Side-chain recognition in a minibinder for a Nonomuraea DUF2283 domain-containing protein

Target sequence: MSFPRTAGCPSWCAEPHQEPGRPHFANLDLVEHLDDSDCLVEVNVQQFDGRGVVLVLFTDRDGEISRVEMSQEAAGVVGYILREFDRRGAKEFGHLLFEAAQLLEVTQ

Starting binder, 85 residues: DFFYDYYEYENPVEFRLAQFQVFHRAVRGQFSREERLERLRLFRRAQNSFSIRVRRLLYRIYRRVRAGGPLSLADLAELRALLDQ

The predicted pose of the binder on its target:
Amino acid sequence: MSFPRTAGCPSWCAEPHQEPGRPHFANLDLVEHLDDSDCLVEVNVQQFDGRGVVLVLFTDRDGEISRVEMSQEAAGVVGYILREFDRRGAKEFGHLLFEAAQLLEVTQ
Amino acid sequence: DFFYDYYEYENPVEFRLAQFQVFHRAVRGQFSREERLERLRLFRRAQNSFSIRVRRLLYRIYRRVRAGGPLSLADLAELRALLDQ
């Protein structure tokens, strides 16, 4: 048994929207922080009230979360640049940022 | 019951983040470094699931861990099995 998808919901949205006016949201993936495997970097796509952002979450050793909201354009540019690095964590993070920007571009 | 995630927070995104923080702390305290990322990805897959059974199990795990209880290996195995269906 599954929640129904709401009409007009972006295909990437993982929020079942059982009440109207809720943000669209999906976690794309996690990577370990390049300099500290006890820390995480995650990339999420959010759209609320017509505004799309790429939400990057940094989780420290204590589990405290810091948030950076990136515009679609910033995520696309930074993601494109990071994809050129030969370190797996940076390359993976770059791919996630670029993918997030692409998802928001198509939604617009 | 299906919608406890919504009723605890006005913003479901904020609930997802708060819930994940609880899981992250628990995973770090209970599992080896090698196992941590796979476990955390499992919880994110569960938060993205439209399955009512997955959401109910996820919320049950969350309540136990928030109250100071452990992450159960049996619950994690059940969660993975439901997601792989």

The site combined the target's N-terminal loop, including F3 and A14 to P16, with strands bearing hydrophobic F25, L30 and L40, bordered by charged residues such as D38 and R67. The binder approached with four helices. All structures and effects on binding described here were computed, and none was measured.

The first trial made L37D and R41K in the binder's third helix. L37 had rested on target L30 and E32, while R41 had formed a salt bridge with D29 and a hydrogen bond to the L30 backbone. Computed binding fell sharply, and no reliable complex emerged. An aspartate beside a leucine and a glutamate was plausibly unfavorable, but the substitutions were not tested separately.

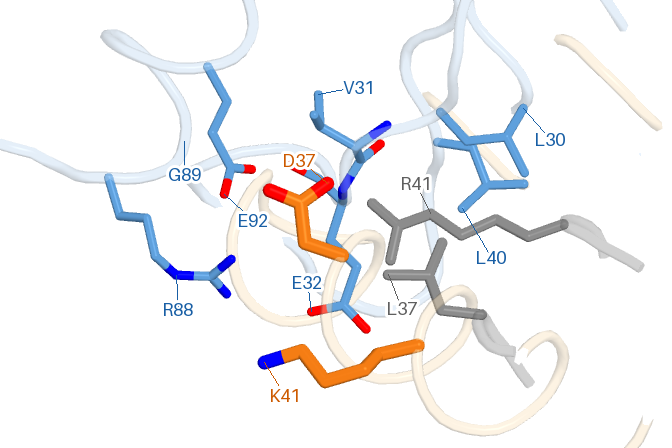
L37D and R41K laid onto the earlier pose near target L30 and E32, with old side chains gray, new ones orange and target residues blue. Here and below, any dashes link polar atoms that lie close in one sampled model; the description keeps to bonds found in a majority of the models.

Trial 2 made F50R in a binder loop, where phenylalanine had lain against target F3, R5 and A14 to P16. The substitution was predicted to be harmless, and the lead stayed unchanged. Arginine added hydrogen bonds to the backbone of target F3, P4, C13 and E15, perhaps offset by lost packing and the nearby positive charge of R5.

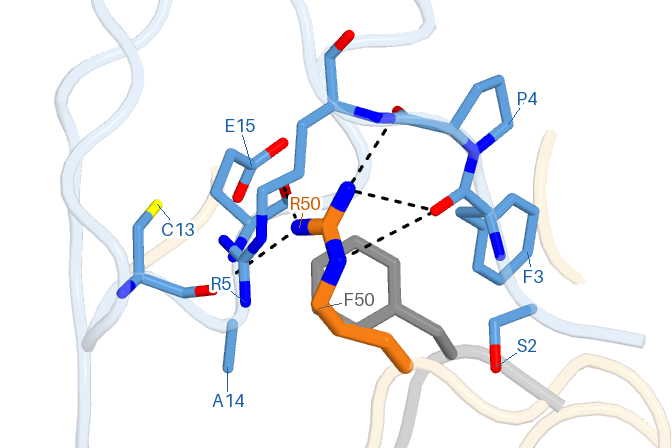
F50R beside target F3, P4, R5, C13 and E15.

Trial 3 combined F50R with E10G, R33E and I52F. Binder E10 had grazed target R22, R33 had bonded to S37 and D38, and I52 had covered M1 to F3. The variant was less likely to bind, by the model. F52 kept the isoleucine's contacts and G10 made no lasting ones, while E33 faced target D38 with a like charge, a plausible source of the loss.

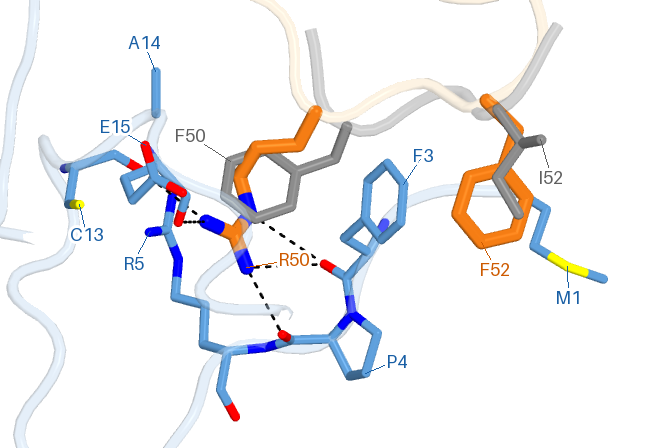
F50R and I52F near target M1, F3 and R5.

Trial 4 again used F50R and I52F, now with E10D and R56E. Binder R56 had made no persistent target contact. This set was expected to enhance affinity, and all four substitutions entered the current lead. D10 only brushed target R22 and P23, and E56 stayed clear, though binder L17 now reached target I65. No single substitution could be credited.

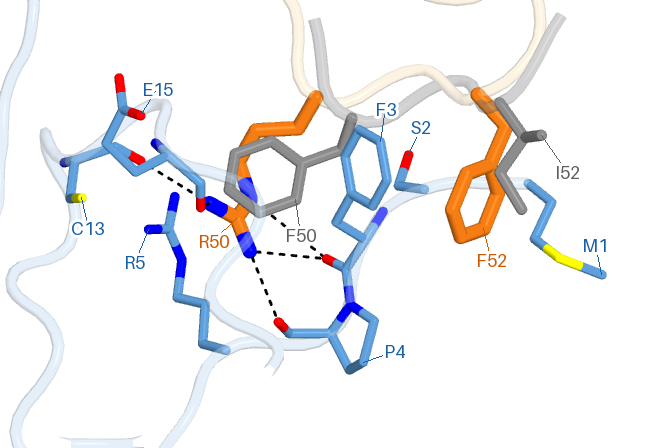
F50R and I52F against target M1 to R5.

Trial 5 made N11S at a binder loop residue lying lightly against target P23 and Q46. Computed binding went down. Serine only skimmed target R22, and may have been too short to reach Q46, with which asparagine formed a hydrogen bond in later models.

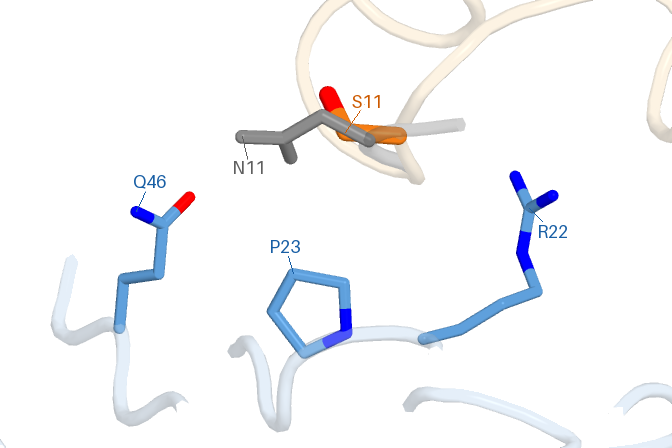
N11S near target R22, P23 and Q46.

Trial 6 made L17I in the binder's second helix, where leucine had touched target I65. The change was predicted to be helpful and was carried forward. Isoleucine met both L57 and I65, and binder V13 gained contact with target L55. Branching nearer the backbone apparently suited this hydrophobic strand surface.

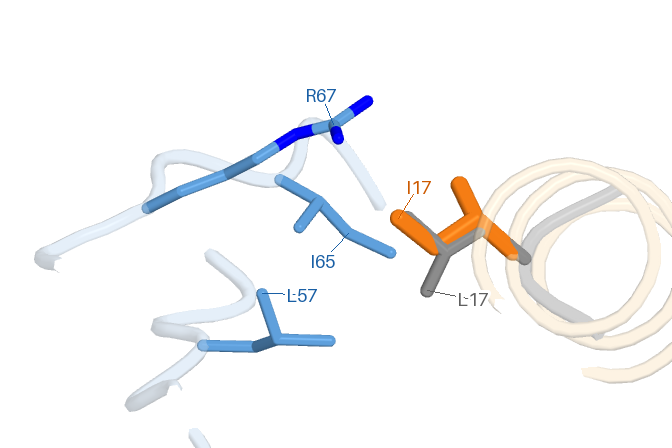
L17I beside target L57, I65 and R67.

In trial 7, R33P replaced the binder arginine that bonded to target S37 and D38. This was expected to reduce affinity. Proline held neither partner. As with the earlier glutamate, losing the salt bridge was a likely cost, and proline may also have disturbed the helix.

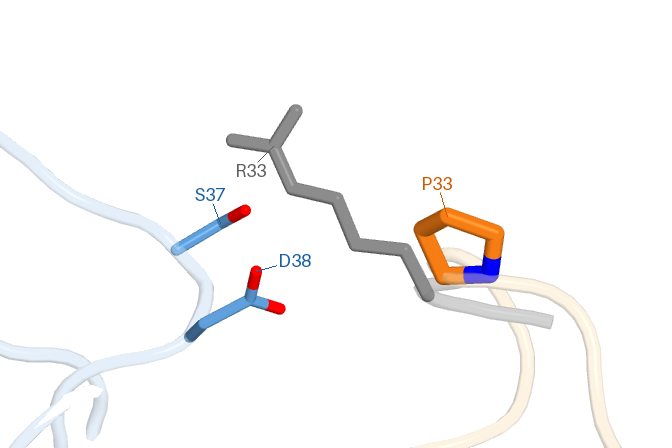
R33P near target S37 and D38.

Trial 8, E14Q, neutralized the binder glutamate paired with target R67. By the model, binding became less likely. Glutamine, although similar in size, found no stable contact, suggesting that the negative charge mattered.

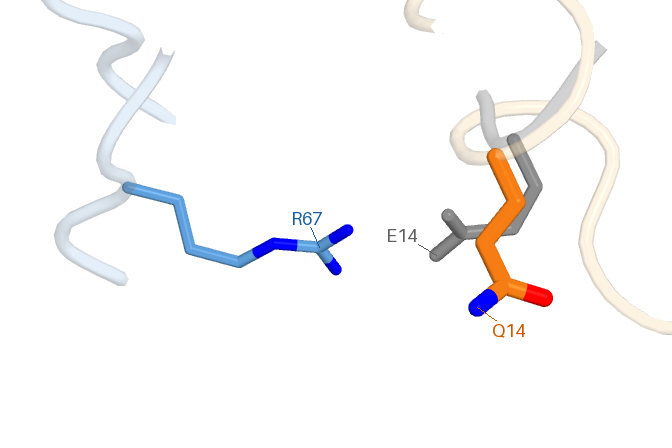
E14Q opposite target R67.

Trial 9 joined E14K with R55F. Besides the partner of target R67, this replaced a binder arginine that lay on target F3 and hydrogen-bonded to the A14 backbone. The pair was predicted to be very harmful, yielding no dependable pose. Lysine could have repelled R67, but its effect could not be separated from that at position 55.

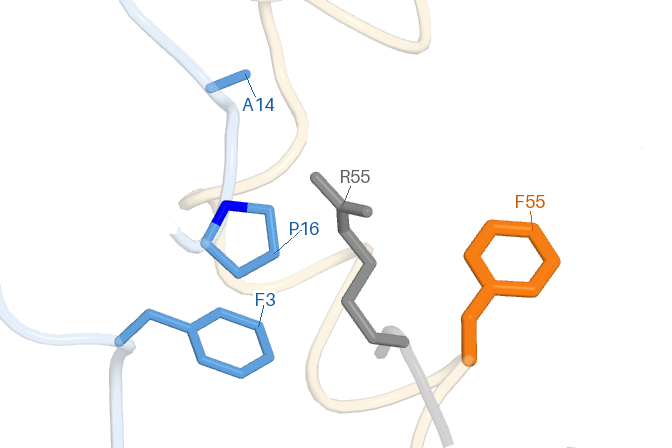
R55F laid onto the earlier pose beside target F3, A14 and P16.

Trial 10 changed that binder arginine alone, as R55M, at the same contact with target F3 and A14. Computed binding dropped steeply, and the model could not place the binder with confidence. Methionine offered a long, flexible chain but no charge or hydrogen-bond donor, so hydrophobic contact alone seemed insufficient.

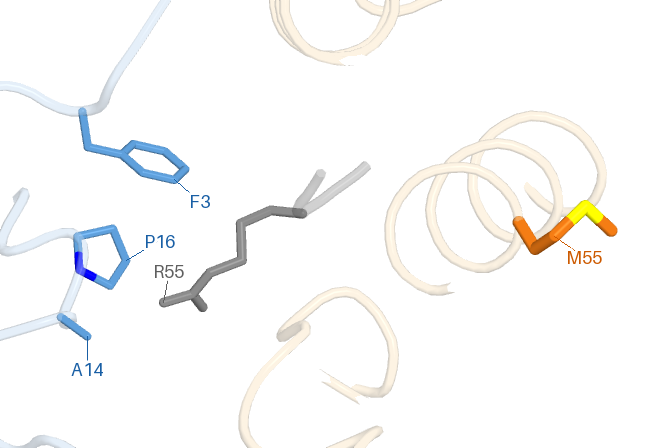
R55M laid onto the earlier pose near target F3, A14 and P16.

Trial 11 paired Y7H with V13W. In the current lead, Y7 had bonded to the target's Q18 backbone and touched E19 and R22, while V13 had sat on F25 and L55. The variant was far less likely to bind, by the model. Histidine hardly reached E19. Tryptophan added contacts with target Q46 and R67, but the binder's N11 and E14 lost their bonds to those residues, suggesting that the bulky ring displaced useful partners. Either substitution may have contributed.

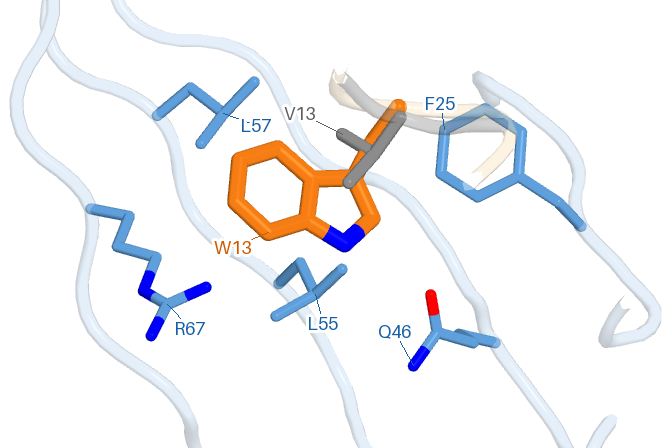
V13W among target F25, Q46, L55 and R67.

Trial 12 made R50L, replacing the binder arginine and its hydrogen bonds along the target's N-terminal loop. The substitution was predicted to be harmful. Leucine kept the main-chain bond to target F3 and touched A14 and P16. It probably supplied neither arginine's polar network nor the broader packing of the original phenylalanine.

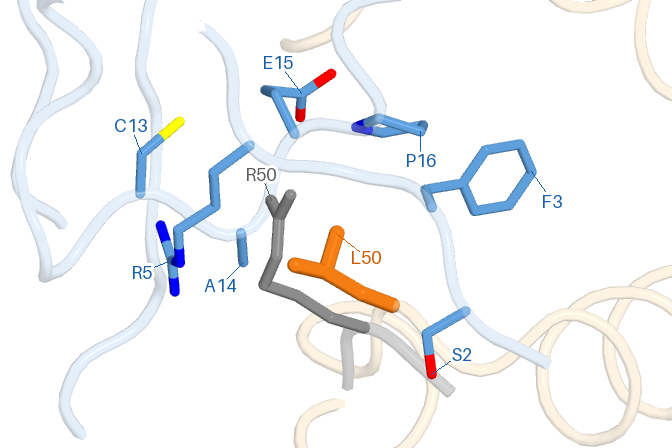
R50L beside target F3, R5, A14 and P16.

Trial 13 introduced P12R, R44Q, N48H and R55Y. Binder P12 had rested on target E15 and P23, R44 had paired with E42, N48 had bonded to the N27 backbone, and R55 had engaged F3 and A14. A large reduction in affinity was expected, and no trustworthy complex resulted. Losing the arginine at 55 might have sufficed, leaving the other substitutions unresolved.

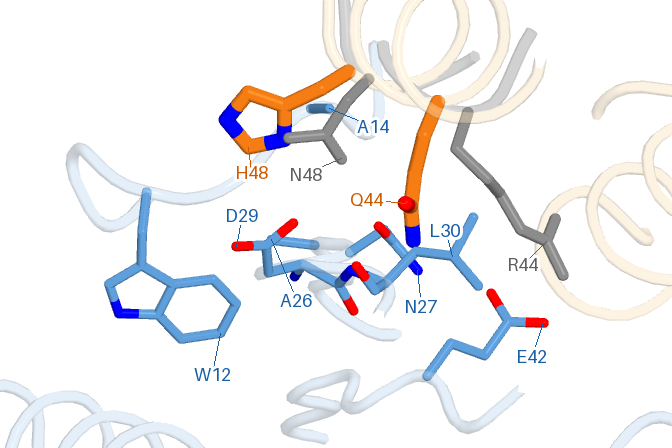
R44Q and N48H near target A14, N27, L30 and E42.

Trial 14 made P12K and R16Q. Both original binder residues had met target E15, the proline by packing and the arginine through a salt bridge. Computed binding went down greatly. K12 still touched E15 but lost P23, while Q16 stayed on F25 without the salt bridge. Weaker anchoring of the second helix was a likely reason, with neither change isolated.

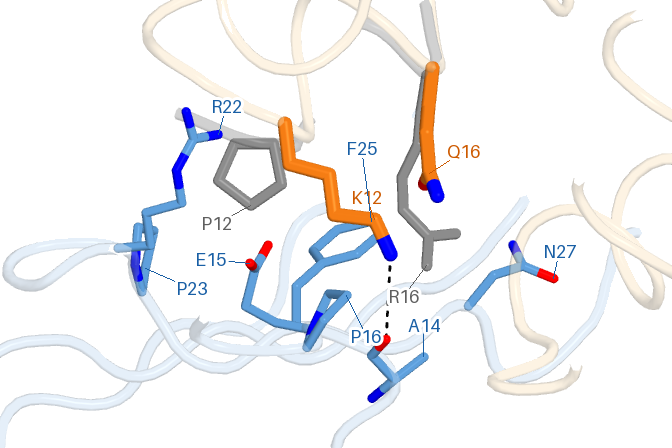
P12K and R16Q near target E15, P23 and F25.

Trial 15 combined F3L and R28D. The binder's F3 had contacted the target's F3, P16 and Q18, and R28 had bonded to the R61 backbone and D62. Predicted binding was essentially unchanged, and neither substitution was kept. Leucine preserved all three contacts, whereas aspartate made none that lasted, suggesting that the arginine's bonds were dispensable here.

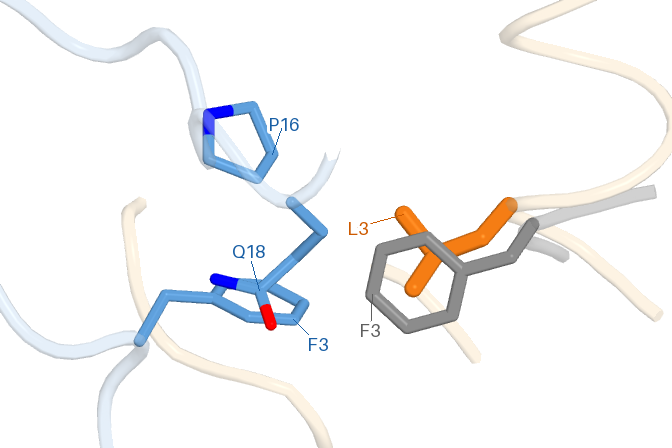
F3L against target F3, P16 and Q18.

Trial 16 made L40F and R55K. Binder L40 had only just reached target L30 and L40, and R55 had engaged target F3 and the A14 backbone. The variant was more likely to bind, by the model, and became the current lead. Phenylalanine packed on both leucines, plausibly filling spare room. Lysine stayed on target F3 without the A14 bond, so positive charge may have mattered more than that bond, although no salt bridge explained why. Neither substitution was tested alone.

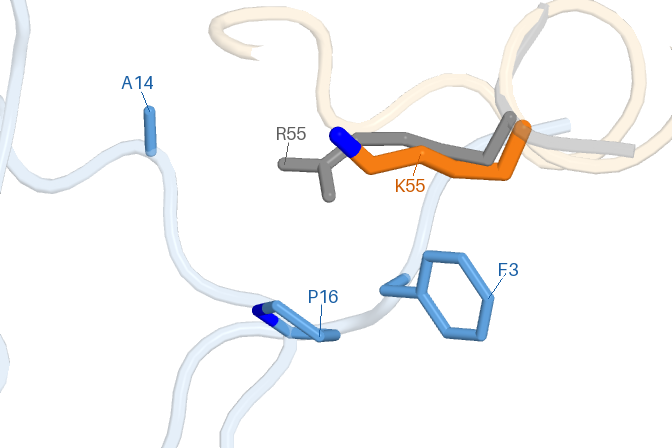
R55K beside target F3, A14 and P16.

This design was the best overall, carrying E10D, L17I, L40F, F50R, I52F, R55K and R56E. Its interface was confidently modelled, and it was predicted to be far more likely to bind than the start.

Final binder: DFFYDYYEYDNPVEFRIAQFQVFHRAVRGQFSREERLERFRLFRRAQNSRSFRVKELLYRIYRRVRAGGPLSLADLAELRALLDQ

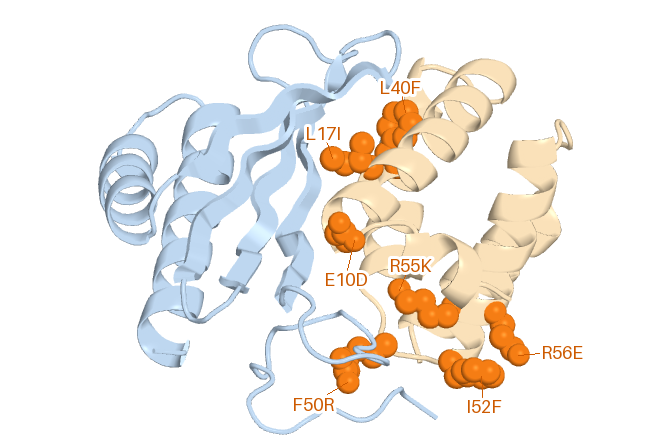
The final complex, with the target pale blue, the binder pale orange and substituted side chains as orange spheres.

The predictions favored a binder with fitted hydrophobic side chains over the target's strands: isoleucine at 17 against L57 and I65 and, less certainly, valine at 13 and phenylalanine at 40. Around these they favored complementary charges, with binder E14 facing target R67, R33 facing D38 and probably R16 facing E15, along with asparagine at 11 near Q46. At the target's N-terminal loop, they favored arginine or lysine at binder position 55, and arginine or phenylalanine over leucine at 50. Binder positions 3 and 28 appeared tolerant, while Y7, P12, L37, R41, R44 and N48 changed only in combinations that scored poorly and seemed prudent to retain. The changes to avoid, by the model, were an uncharged residue at 55, loss or reversal of charge at 14 or 33, and possibly a bulky ring at 13.